The target was a nuclear transport factor 2 family protein from Alphaproteobacteria.

Target sequence: MTLRLEDIEHIKRLKYSYARALDTGDIARAGACFTEDAEIDYRGGSYRFTLKGRVPIEEALRVAFHPGLVGSHTMHMPIIDVHDNDTADGQWTLIDYALNLAEDNKATVGAAHYVDRYVKLDGRWLIARTEYDRIYERVYRETEPGVTAHMLATVLAGR

Starting binder sequence: GFAEAAAEAERQADAFVESDRESLLIKFPIYDPDDTAVDRDFIKVYLFFMRKYDGMPGKFIVEAVFDGTRAQIILTRRH

The two are predicted to dock like this:
């Protein structure tokens, strides 16, 4: 049995596109990564966030990725299994940093294990469900942020 | 409306924090399931609750459920 390398590559690009869309505030592109009835279940260190539906997901992302957020999301070490029925599973490690200038410089740094389910619809891979558990999470206040580059502020100000 | 529900939810959460109760479930109305403005308002309240009640060292677990039929926030005391 061989790896389905083309499907795996497309799924990797799907997940990378999602992460890049978040960091550039492109919520329409982020939402386009999901099926219409997709589910999110994010289990943080002190929170759990469960959503169903592309529309609520887009609204949550639009609220969270605002001009005062400094951060980035990077996706690592995928293990992707493609099945014969146009479904696939993916495991990823997220490493992220988020400094929220609108919340008194609250900084969150950590890592998470994603477990994703993908479906292929009309020749395109989409996220049907994405969930994670934190590997670790540190929350602290940046007393001197020192921000000299700020993608979301720049991109969202041009809108 | 929703703004009044959010203010009442905050009062309930503040009282819960000062109590010895294990959990608090707050239900929000869904007036129009096709109205994305309601979705945005609920998400903003949830993020505000995360900021206010998560605290340091994180004595509470703040959960949200929004699935088309439910808009709920759950606060659970961490032991």
């Amino acid at each position: 049995m061989t790896l389905r390398l083309e499907d795996i590559e497309h799924i990797k690009r799907l997940k990378y596109s999602y992460a890049r869309a978040l960091d550039t505030g492109d919520i329409a592109r982020a939402g386009a990564c999901f099926t219409e009835d997709a589910e999110i279940d994010y289990r943080g260190g002190s929170y759990r966030f469960t959503l169903k539906g592309r529309v609520p997901i887009e609204e949550a992302l639009r609220v969270a990725f605002h001009p005062g957020l400094v951060g980035s999301h990077t996706m690592h070490m995928p293990i992707i299994d493609v099945h014969d029925n146009d479904t696939a599973d993916g495991q990823w490690t997220l490493i992220d940093y988020a400094l929220n200038l609108a919340e008194d410089n609250k900084a969150t740094v950590g890592a998470a294990h994603y477990v994703d389910r993908y479906v292929k619809l009309d020749g395109r891979w989409l996220i049907a469900r994405t969930e994670y558990d934190r590997i670790y999470e540190r929350v602290y206040r940046e007393t001197e942020p020192g921000v000299t580059a700020h993608m979301l502020a720049t991109v969202l100000a041009g809108r | 409306g929703f703004a009044e529900a959010a203010a009442e939810a905050e009062r309930q959460a503040d009282a819960f924090v000062e109590s010895d109760r294990e959990s608090l479930l707050i239900k929000f109305p869904i007036y129009d399931p096709d109205d994305t403005a309601v979705d945005r308002d609920f998400i903003k309240v949830y993020l505000f609750f995360m900021r206010k009640y998560d605290g340091m060292p994180g004595k509470f677990i703040v959960e949200a459920v929004f699935d088309g039929t439910r808009a709920q926030i759950i606060l659970t005391r961490r032991h």

All structures and binding outcomes described here were predicted by computation, and none was measured.

The first candidate made the replacement M50S in the starting binder, the initial parent, whose helical Met50 rested against the target's Tyr47. The change appeared detrimental to predicted binding. No reliable bound arrangement emerged; serine was probably too short and polar to cover the aromatic ring as methionine had.

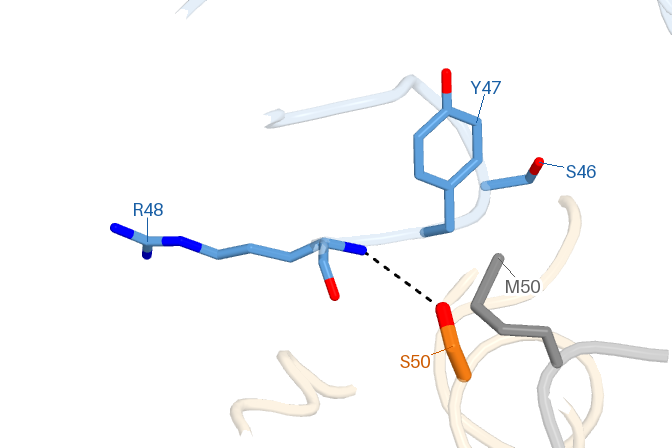
M50S beside target Ser46, Tyr47 and Arg48, with the old side chain in gray, the new in orange and target residues in blue. These views use one predicted model apiece and draw its polar contacts as dashes; the text goes by what most predictions agree on, which may be fewer bonds.

A64S altered a binder strand residue that touched the target's Phe49 and shared backbone hydrogen bonds with its Arg48 and Thr50. Carrying A64S, the binder was predicted to bind worse than the parent. Its position became uncertain, perhaps because a hydroxyl was costly to bury beside the phenyl ring.

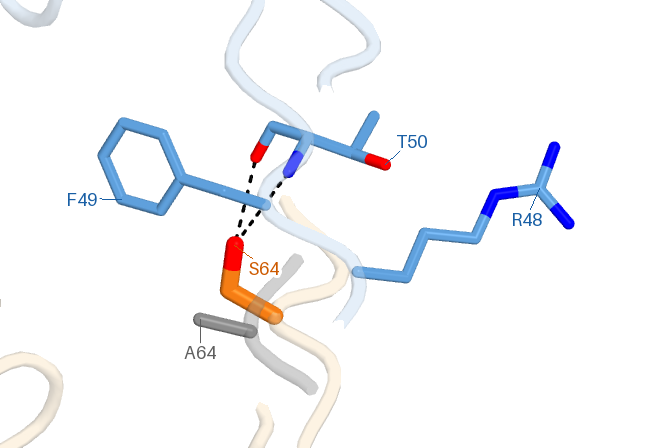
A64S with target Arg48, Phe49 and Thr50.

D67E lengthened an acidic side chain on the same strand that only grazed the target's Lys52. The predicted outcome was essentially no change in affinity. Glu67 lay against the lysine, but the closer contact apparently added little, and the parent was retained.

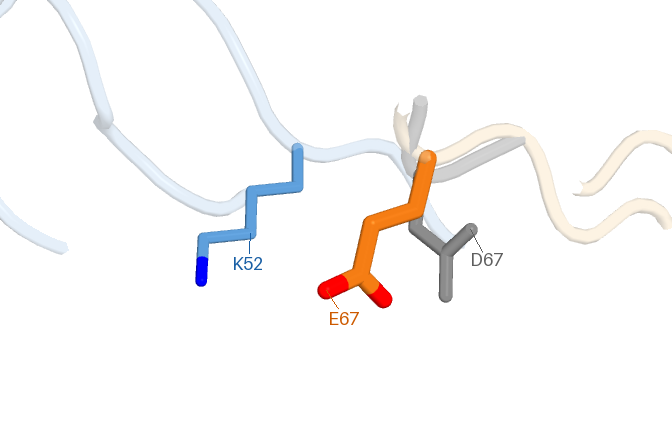
D67E next to target Lys52.

E63P put proline in the binder's strand, where Glu63 leaned on the target's Arg48. The variant's affinity was estimated to be lower than the parent's. No dependable complex was obtained. Proline lacks an amide hydrogen and restricts the backbone, so it plausibly distorted the pairing strand.

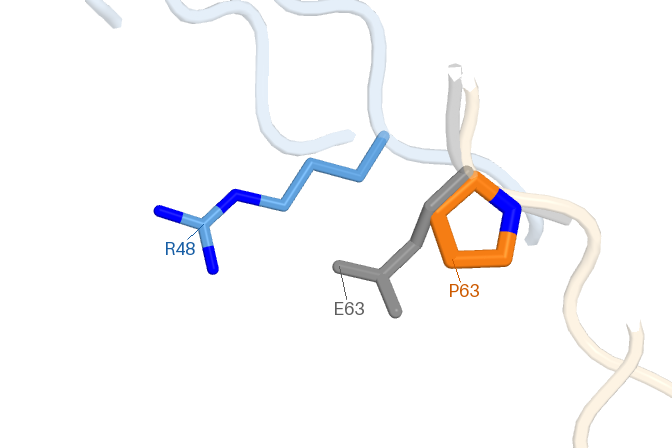
E63P alongside target Arg48.

Y46E replaced a helical tyrosine that contacted the target's Phe49 and hydrogen-bonded to the backbone of its Arg48. The replacement appeared harmful to modeled binding. The binder could not be placed with confidence, possibly because a charge now sat where an aromatic ring had met a nonpolar surface.

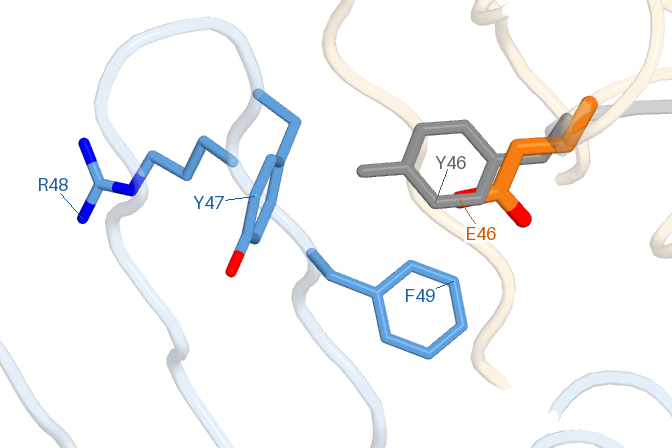
Y46E with target Tyr47, Arg48 and Phe49.

T36Y enlarged a helical residue lying against the target's Val55 and Glu59. With T36Y, the binder was expected to bind much like the parent. Tyr36 kept only the Val55 contact, suggesting that the ring was accommodated without finding more useful surface.

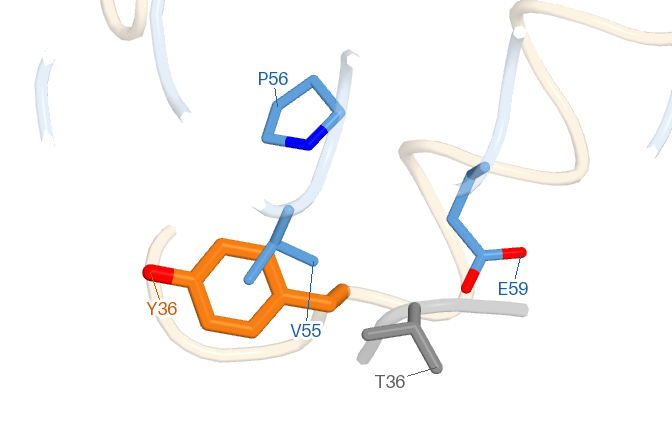
T36Y near target Val55, Pro56 and Glu59.

I43R changed a helical isoleucine nestled among the target's Phe49, Ala60 and Val63. The prediction was a loss of affinity. No trustworthy binding geometry remained, and this nonpolar patch presumably could not compensate for stripping water from a charged arginine.

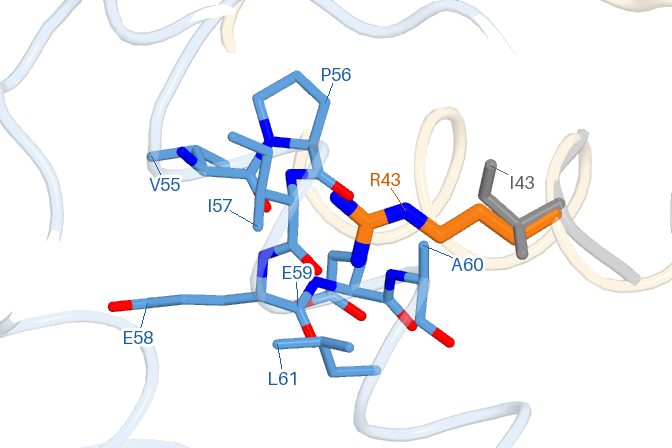
I43R, overlaid on the parent's pose, with the target segment from Val55 to Leu61.

L47V shortened a helical side chain that met the target's Val63. The variant's estimated affinity stayed close to the parent's. Val47 preserved that contact, while binder Lys44 left target Val63 and binder Ile61 reached target Ser46, shifts that may have balanced out.

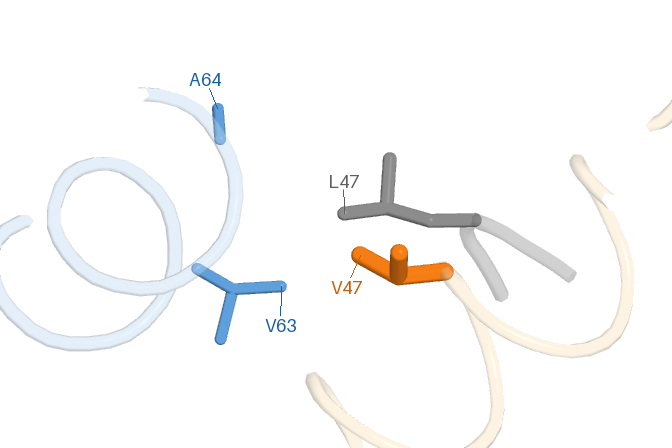
L47V facing target Val63 and Ala64.

F60Q exchanged a strand phenylalanine that scarcely reached the target's Ser46. The change appeared unfavorable for predicted binding. The complex was no longer well defined, which so slight a contact did not explain; the ring may have supported the binder's own fold.

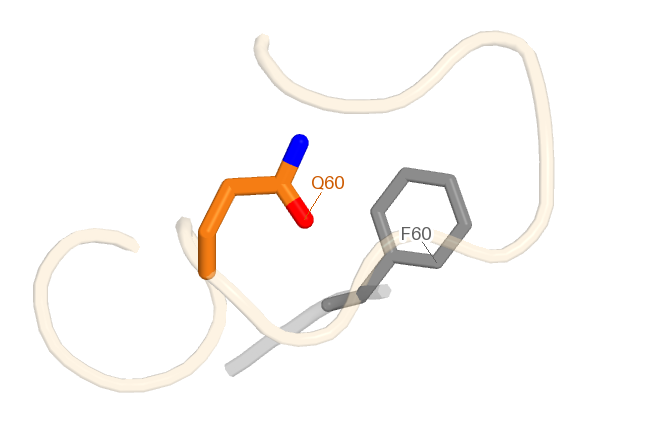
F60Q, overlaid on the parent's pose, with no target residue near enough to draw.

V65S replaced a strand valine in marginal contact with the target's Thr50. Carrying V65S, the binder was predicted to bind better, and it became the parent. Ser65 touched the threonine just as lightly, so the contacts left the gain unexplained.

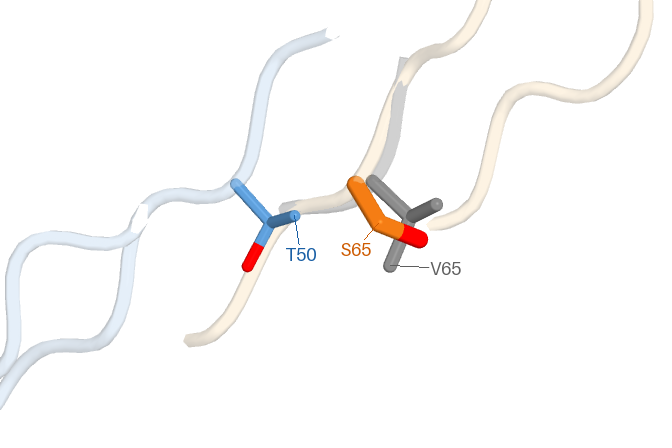
V65S beside target Thr50.

L47Y placed an aromatic ring where Leu47, in this parent, only brushed the target's Val63. The computed outcome was no appreciable change in affinity. Tyr47 settled against target Val63 and Ala64 and hydrogen-bonded to the backbone of target Ala60. The cost of desolvating its hydroxyl may have offset these contacts.

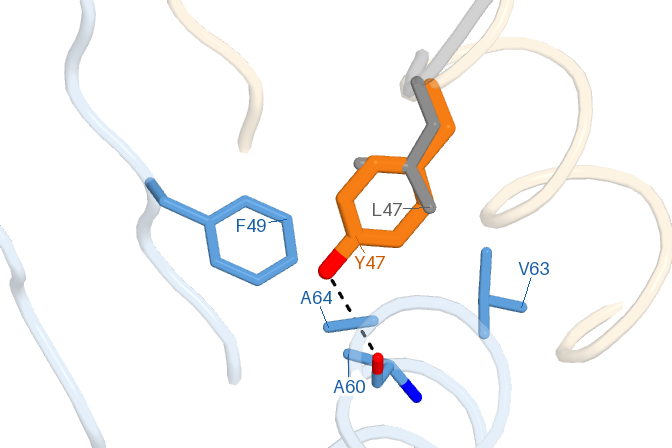
L47Y among target Phe49, Ala60, Val63 and Ala64.

F66L altered a strand residue whose backbone paired with the target's Thr50 and Lys52 and whose ring met its Leu51 and Pro56. The variant's affinity was estimated to be higher than the parent's, and the replacement was carried forward. Leu66 kept the same partners, so the cause was unclear, although an aliphatic side chain may have fitted more comfortably.

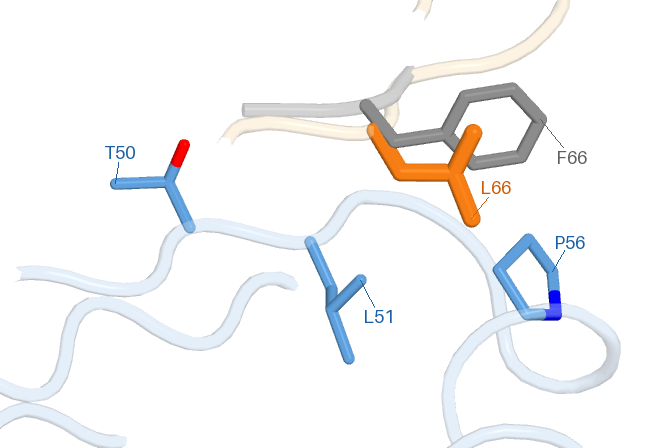
F66L with target Thr50, Leu51 and Pro56.

L47F again replaced the leucine that skimmed the target's Val63. It appeared beneficial to predicted binding and joined V65S and F66L in the parent. Phe47 lay against target Val63 and Ala64, although binder Asp39 and Arg40 eased away from target Glu59 and Val63, respectively. The ring probably covered this nonpolar surface better than leucine or valine, without tyrosine's hydroxyl to accommodate, though valine and tyrosine had been tried in earlier parents.

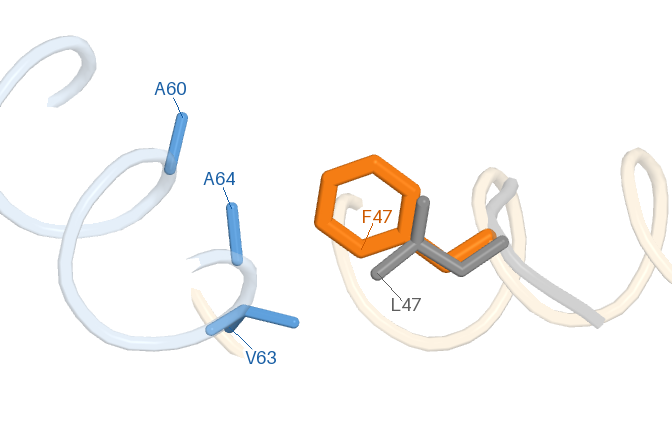
L47F near target Ala60, Val63 and Ala64.

A64M extended the strand alanine that touched the target's Phe49 and paired with its Arg48 and Thr50. With A64M, the binder was expected to bind like the parent, which was retained. Met64 kept those contacts and reached target Leu51, while binder Asp67 met target Lys52. Considered alongside A64S, this suggested that the site tolerated bulk more readily than polarity.

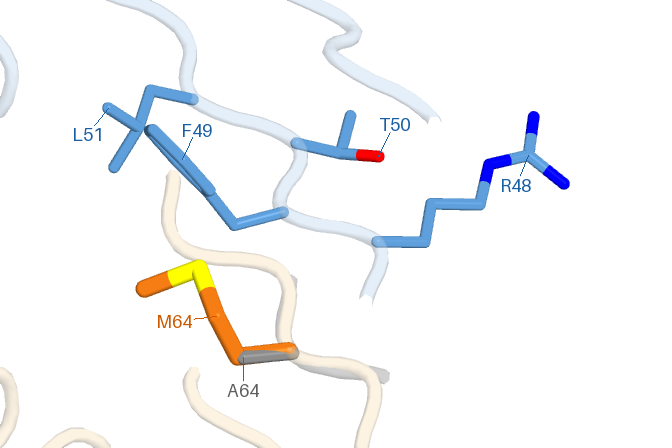
A64M along target Arg48, Phe49, Thr50 and Leu51.

S65D introduced a charge where the binder's Ser65 lightly touched the target's Thr50. The predicted outcome was a loss of affinity. Asp65 did form a hydrogen bond to that threonine, but desolvating the carboxylate, or aspartate's poor suitability for strands, may have cost more than the bond returned.

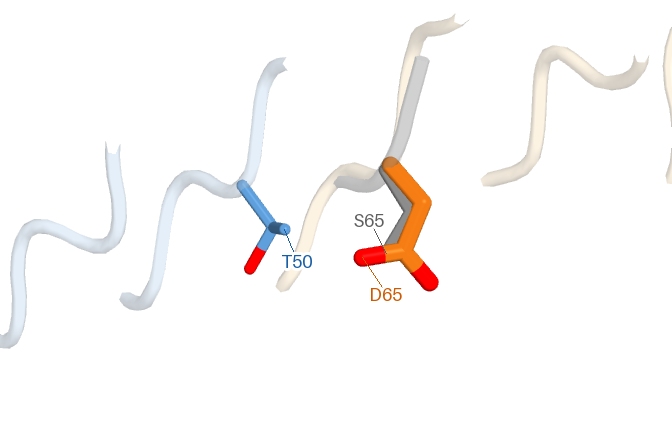
S65D next to target Thr50.

D39I replaced a helical aspartate on the fringe of the target's Val55, Pro56 and Glu59. The variant's affinity was estimated to be far higher, and it became the parent. Ile39 pressed against target Pro56 and Glu59. Binder Arg40 and Asp67 gained contact with target Val63 and Lys52, respectively, while binder Thr36 lost target Val55. The replacement probably both relieved repulsion from the glutamate and supplied nonpolar surface for the proline ring.

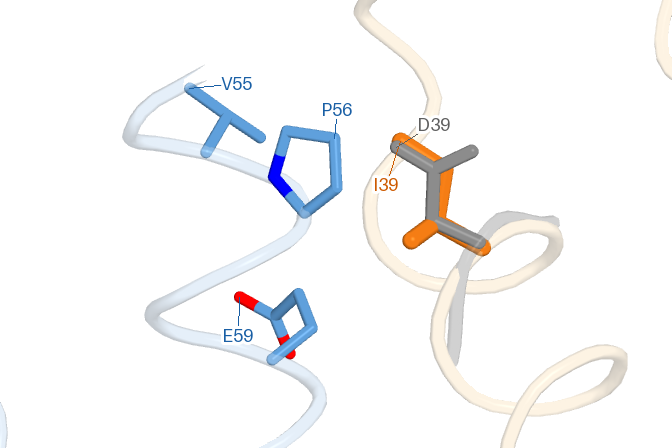
D39I with target Val55, Pro56 and Glu59.

I39H exchanged that isoleucine, seated on the target's Pro56 and Glu59, for histidine. The change appeared detrimental to modeled binding. His39 merely grazed the proline, binder Arg40 left target Val63, and binder Tyr46 lost its hydrogen bond to target Arg48. A flat, polar ring seemed unable to reproduce isoleucine's fit, implying that more than removal of charge mattered here.

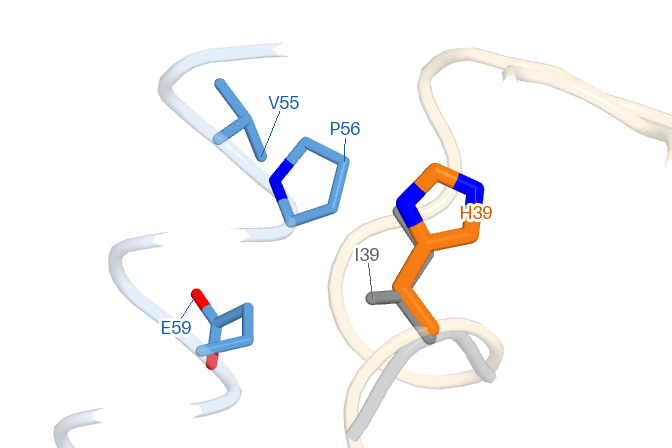
I39H with target Val55, Pro56 and Glu59.

E63S shortened the strand glutamate resting on the target's Arg48. Carrying E63S, the binder was predicted to bind like the parent, and the replacement was not kept. Ser63 still touched the arginine and hydrogen-bonded to its backbone, while binder Tyr46 and Val62 lost their bonds to it, perhaps an even trade. The contrast with proline suggested that backbone geometry mattered more here than charge.

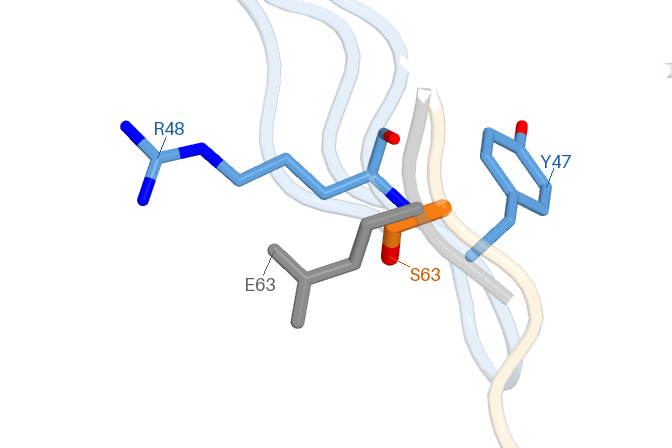
E63S beside target Tyr47 and Arg48.

The best design overall combined D39I, L47F, V65S and F66L, and was predicted to bind far better than the starting binder, with a confidently modeled interface.

Final binder sequence: GFAEAAAEAERQADAFVESDRESLLIKFPIYDPDDTAVIRDFIKVYFFFMRKYDGMPGKFIVEASLDGTRAQIILTRRH

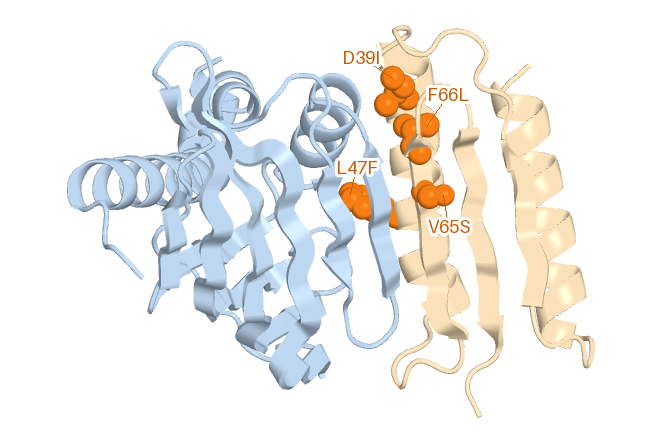
The whole final complex, with the target in pale blue, the binder in pale orange and side chains differing from the start as orange spheres.

Taken together, the predictions favored a binder that paired a strand with the target's backbone from Ser46 to Lys52 and laid a helix over the adjoining nonpolar surface. Binder Val62, Ala64 and Leu66 carried the pairing. Along this strand, position 64 accepted alanine or methionine, position 66 preferred leucine to phenylalanine, and position 65 preferred serine to valine or aspartate.

On the binder's helix, the predictions favored isoleucine at 39 against target Pro56 and Glu59, isoleucine at 43 against target Ala60 and Val63, and phenylalanine at 47 against target Val63 and Ala64. Binder Tyr46 and Met50 covered the target's Phe49 and Tyr47, respectively. Salt bridges from binder Arg40 and Arg51 to target Glu59 and Glu103 accompanied these contacts, although no candidate tested them.

The predictions argued against proline within the pairing strand, and against the polar or charged side chains tried at binder positions 39, 43, 46, 50, 60 and 64. Larger residues at 36 and 67 brought no evident benefit, and a new hydrogen bond was not in itself enough to raise predicted affinity.